# Designing an antibody Fv against a DUF2249 domain-containing protein

The target, a DUF2249 domain-containing protein from unclassified Gammaproteobacteria: MRAKEITLDACDLEPPEPYELATAALKNLQPGEYVRLLIPRQPRILYPWLAEHSFMATTRRINDELFEIFIWAGHDTDTGSEINHMLK

The starting Fv, numbered sequentially along each chain: VH: QVQLVQSGAEVKKPGSSVKVSCKASGGSFRLSGISWVRQAPGQGLEWMGGIVVIFGRTNYAQKFQGRVTITADESTSTAYMELSSLRSEDTAVYYCARGGESENPLLIGSLGVLEIWGQGTTVTVSS VL: QSALTQPASVSASPGQSITISCTGTSSDIGNGYLVSWYQQHPGKAPKLLIFDVSRRPSGVSHRFSGSKSGNTASLTISGLQAEDEADYYCSSRARNGELVFGTGTKVTVL

All structures and binding changes here are computational predictions, not measurements.

## Trial 1

What does light R93->L, in CDR-L3, do to the starting design?

The predicted effect is strongly negative. Arginine forms salt bridges with target D9 and D12, which leucine cannot, and the variant finds no reliable pose. The start remains the working design, the best so far.

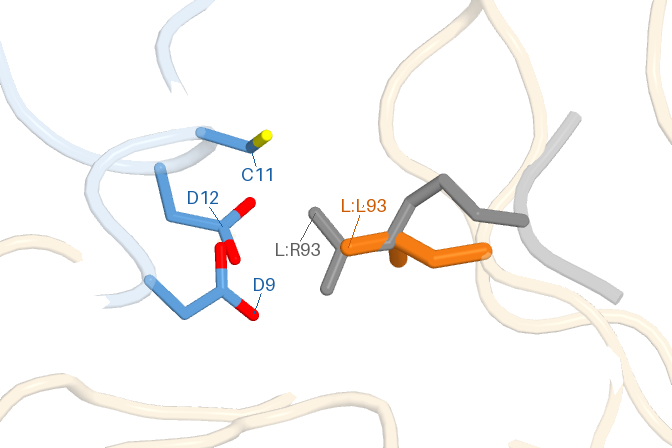
Light R93->L beside target D9, C11 and D12, with the old side chain gray, the new one orange and target residues blue. These views use one predicted model apiece and draw its polar contacts as dashes; the text follows the consensus of the predictions, so the two can differ.

## Trial 2

How does light R55->E fare in CDR-L2?

It comes out behind in the prediction and is dropped. Arginine pairs with target E5, despite lying near the like-charged target R36. With glutamate the pose becomes uncertain, plausibly through repulsion from E5.

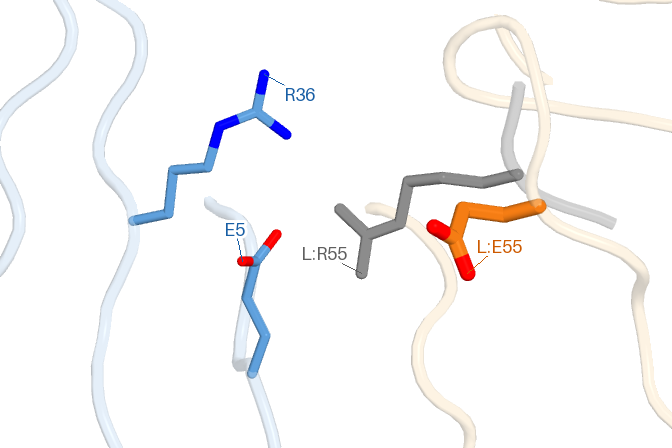
Light R55->E with target E5 and R36.

## Trial 3

What follows from heavy L106->K in CDR-H3?

The predicted effect is large and positive, and this becomes the working design. Leucine has no lasting target contact, whereas lysine hydrogen-bonds, backbone to backbone, with target E5 and T7. Heavy N104 also bonds to E5's backbone, and light Y33 packs against target E68. The lysine side chain may help indirectly, by letting the loop settle along the target's strand.

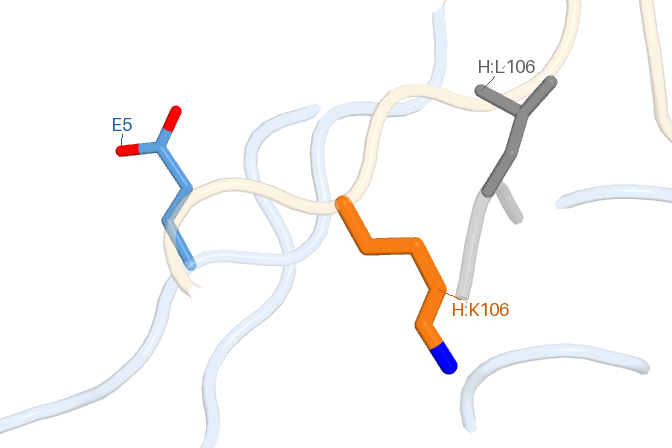
Heavy L106->K with target E5.

## Trial 4

What happens with heavy N59->G and heavy S110->A together?

The pair comes out behind in the prediction, so neither stays. Glycine loses asparagine's hydrogen bond to target D12. Alanine lacks the hydroxyl that bonds to target D9 and only grazes it. Packing of heavy L111 on D12 and light Y33 on target E68 also disappears. Either change could be responsible.

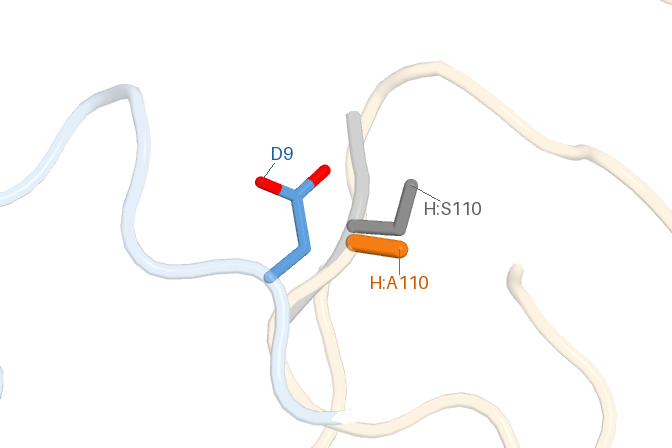
Heavy S110->A with target D9.

## Trial 5

How do heavy R57->L and light Y33->E fare?

They fall far behind in the prediction and are discarded. R57, in CDR-H2, packs against target L13 and E14 and forms salt bridges with E14 and E17. Y33 rests against target I62 and E68. The variant has no dependable pose, perhaps because it removes a positive charge and adds a negative one at an acidic surface.

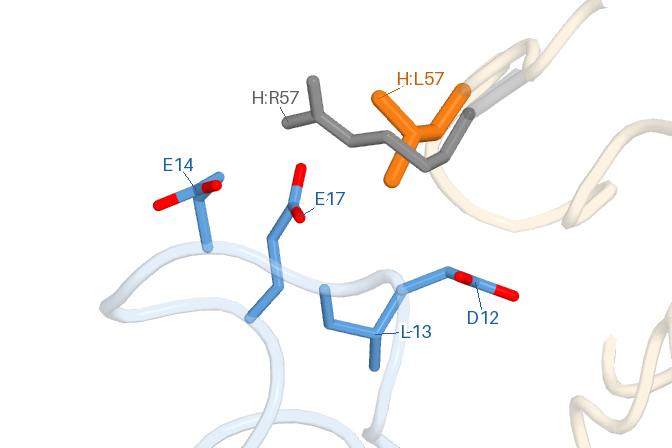
Heavy R57->L with target D12, L13, E14 and E17.

## Trial 6

What comes of heavy L111->K with light R93->E?

The predicted effect is strongly negative, and neither is kept. L111 lies against target D12, while R93 pairs with target D9 and D12. No convincing pose remains. Glutamate facing those aspartates is a likely cause, but the lysine's share is unknown.

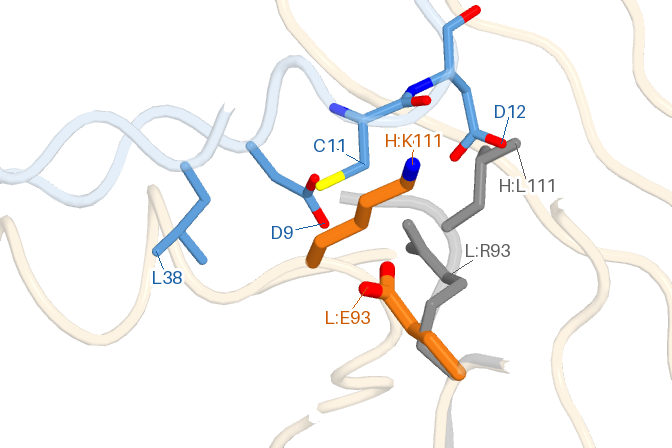
Heavy L111->K and light R93->E with target D9, C11, D12 and L38.

## Trial 7

What does heavy R57->I do alone?

It comes out far behind in the prediction, and arginine stays. Isoleucine packs against target L13 and E17 but cannot make salt bridges with E14 and E17. Light N31 also loses a hydrogen bond to target N63, and light Y33 leaves target E68. Hydrophobic contact apparently cannot replace the charge.

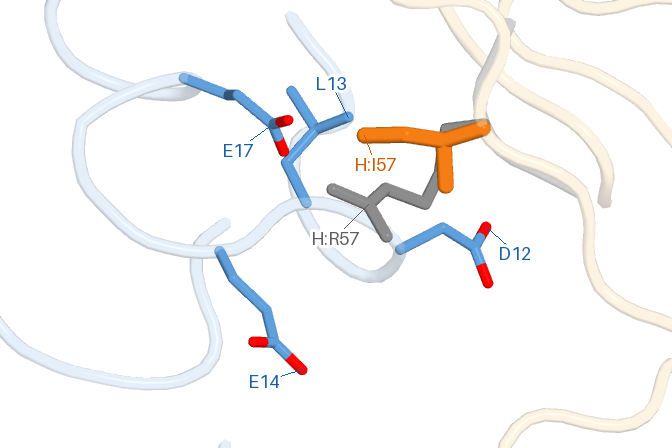
Heavy R57->I with target D12, L13, E14 and E17.

## Trial 8

How do heavy E103->P and light N31->D compare with the working design?

They come out ahead in the prediction, and both are adopted. E103 only brushes target K4, and proline makes no steady contact. In CDR-L1, D31 keeps the backbone hydrogen bond to target N63 but loses asparagine's other bond there. Light R95 gains packing on target E65, while heavy N104 releases target E5 and light Y33 leaves target I62 and E68. These contacts do not explain the gain.

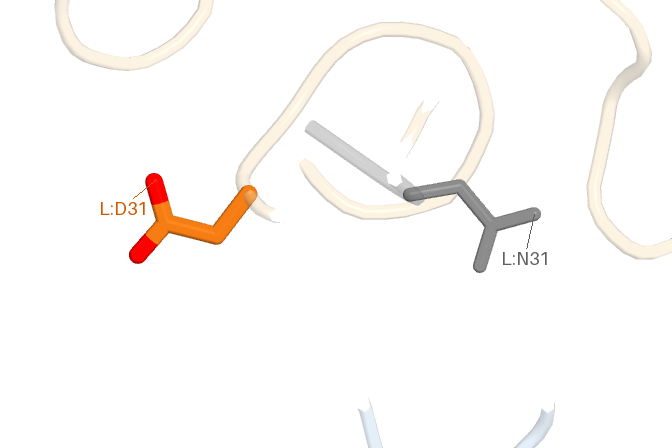
Light N31->D, with no target residue close enough to be drawn.

## Trial 9

What results from heavy R57->Y with light R93->H?

The predicted effect is large and negative, so the working design stands. R57 pairs with target E17 and R93 with target D12. Tyrosine is neutral and histidine mostly so, which probably explains why the pose becomes unreliable.

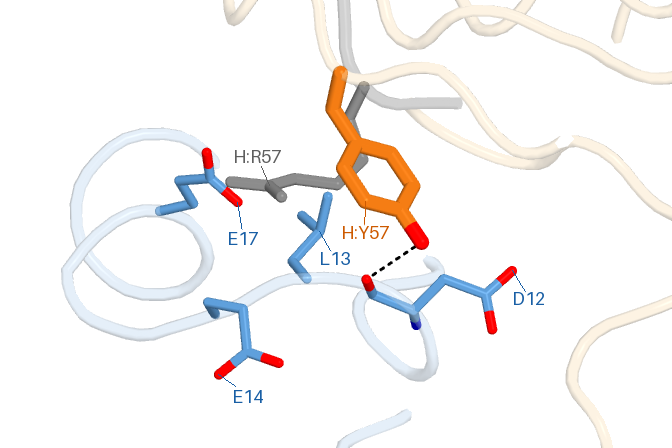
Heavy R57->Y with target D12, L13, E14 and E17.

## Trial 10

What does light R93->L do in the present working design?

Again it lands far behind in the prediction, and it is rejected. Arginine's salt bridge is now with target D12 only, yet leucine still leaves no trustworthy pose. That pairing appears to anchor the complex.

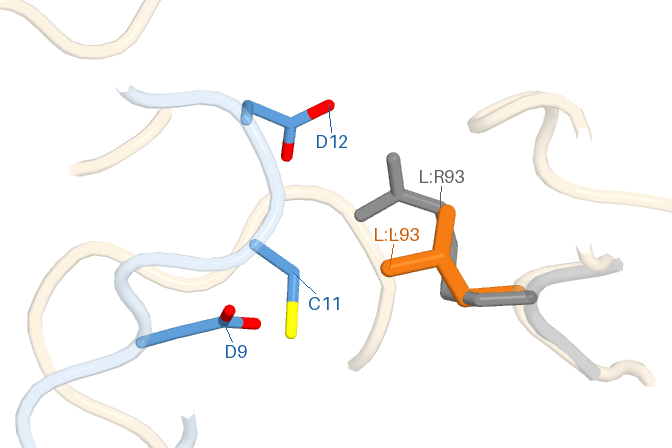
Light R93->L with target D9, C11 and D12.

## Trial 11

How does heavy P105->H fare in CDR-H3?

The predicted effect is positive, and histidine joins the working design. Proline merely packs against target E5. Histidine packs against and hydrogen-bonds to target E5 and T7, and heavy N104 regains its backbone bond with E5. A polar ring seems to suit these polar strand residues, and removing proline may ease backbone pairing.

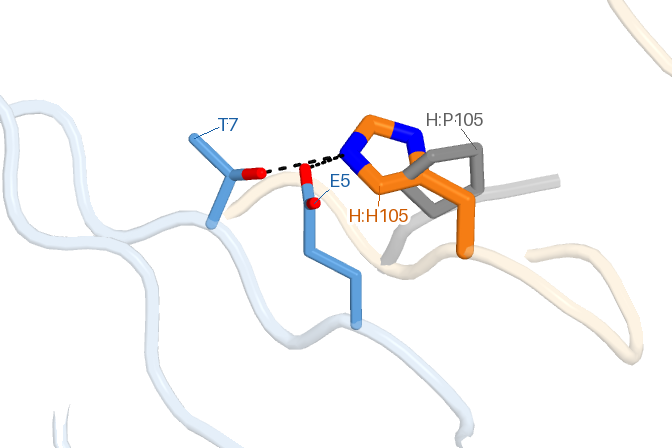
Heavy P105->H with target E5 and T7.

## Trial 12

What about light R55->K?

This change comes out behind in the prediction and is not kept. Lysine stays close to the positive target R36 but loses the salt bridge with target E5. Charge alone seems insufficient without arginine's reach and broad guanidinium group.

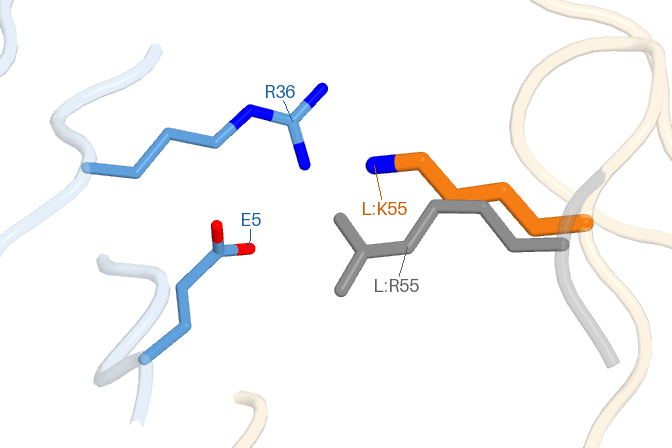
Light R55->K with target E5 and R36.

## Trial 13

What do heavy S102->H and heavy G112->N do together?

The prediction puts them ahead, and both are carried forward. Serine skims target K4, while histidine holds no contact. Asparagine lightly touches target D9 and D12, where glycine made no steady contact. Light R93 now packs against target C11 and hydrogen-bonds to its backbone. The benefit may come through that arginine's positioning, though neither change can be credited separately.

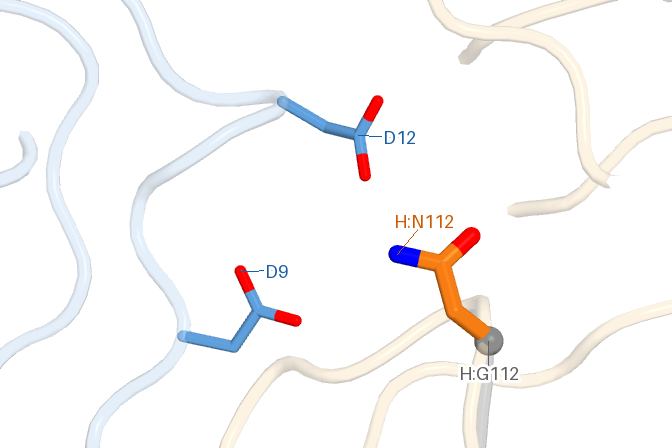
Heavy G112->N with target D9 and D12.

## Trial 14

How do heavy F55->S and light R95->I fare?

Their predicted effect is negative, and both are dropped. In CDR-H2, phenylalanine covers target L13, E17, E20 and L21, whereas serine reaches only E17. Isoleucine gives up arginine's salt bridge with target E65 and scarcely touches it. New packing of heavy R57 on E17 and heavy I108 on target I6 evidently does not compensate.

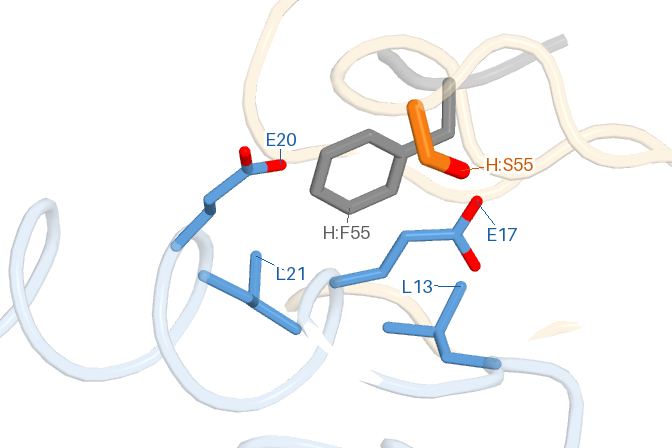
Heavy F55->S with target L13, E17, E20 and L21.

## Trial 15

What follows from heavy H105->S with light R55->D?

The pair comes out far behind in the prediction and is discarded. Serine loses histidine's hydrogen bonds to target E5 and T7, only grazing E5. Aspartate loses the salt bridge to E5 and holds no contact. Both changes withdraw support from the same glutamate, which may explain the size of the loss.

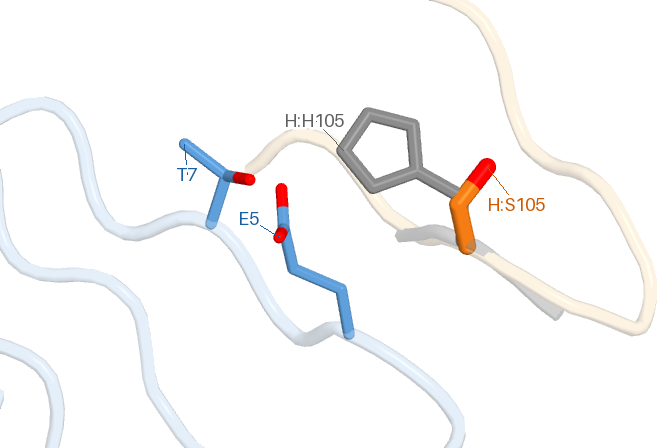
Heavy H105->S with target E5 and T7.

## Trial 16

What does heavy F55->W do?

The predicted effect is negative, so phenylalanine stays. Tryptophan still packs against target L13, E17 and L21, and trades packing on target E20 for a hydrogen bond. The contacts offer no clear explanation, though the larger ring may fit less well.

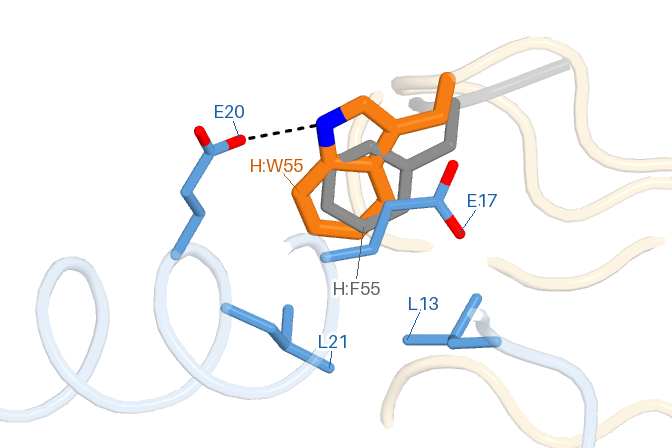
Heavy F55->W with target L13, E17, E20 and L21.

## The best design

The design from trial 13 is the best overall, far ahead of the start in the prediction and with a confidently modelled interface. It carries heavy S102->H, E103->P, P105->H, L106->K and G112->N, plus light N31->D.

Its sequence: VH: QVQLVQSGAEVKKPGSSVKVSCKASGGSFRLSGISWVRQAPGQGLEWMGGIVVIFGRTNYAQKFQGRVTITADESTSTAYMELSSLRSEDTAVYYCARGGEHPNHKLIGSLNVLEIWGQGTTVTVSS VL: QSALTQPASVSASPGQSITISCTGTSSDIGDGYLVSWYQQHPGKAPKLLIFDVSRRPSGVSHRFSGSKSGNTASLTISGLQAEDEADYYCSSRARNGELVFGTGTKVTVL

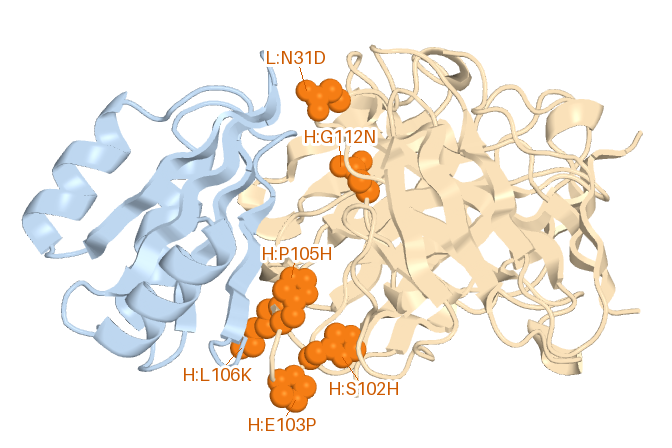
The final complex, with the target pale blue, the binder pale orange and side chains that differ from the start as orange spheres.

## What this target wants

The predictions favor arginines facing the target's acids: light R93 at D12, heavy R57 at E17 and light R55 at E5. They also favor CDR-H3 pairing its backbone with the target strand at E5, T7 and D9, through heavy N104, K106 and I108, while the polar ring of heavy H105 bonds to E5 and T7. Phenylalanine at heavy 55 suits the patch around target L13 and L21.

The favored design also keeps heavy N59 and S110 bonding to target D12 and D9, and light R95 paired with target E65, although these positions were changed only alongside others.

The predictions argue against neutral or acidic replacements for those arginines, even lysine at light 55, and against enlarging heavy 55 to tryptophan or, less certainly, shrinking it to serine.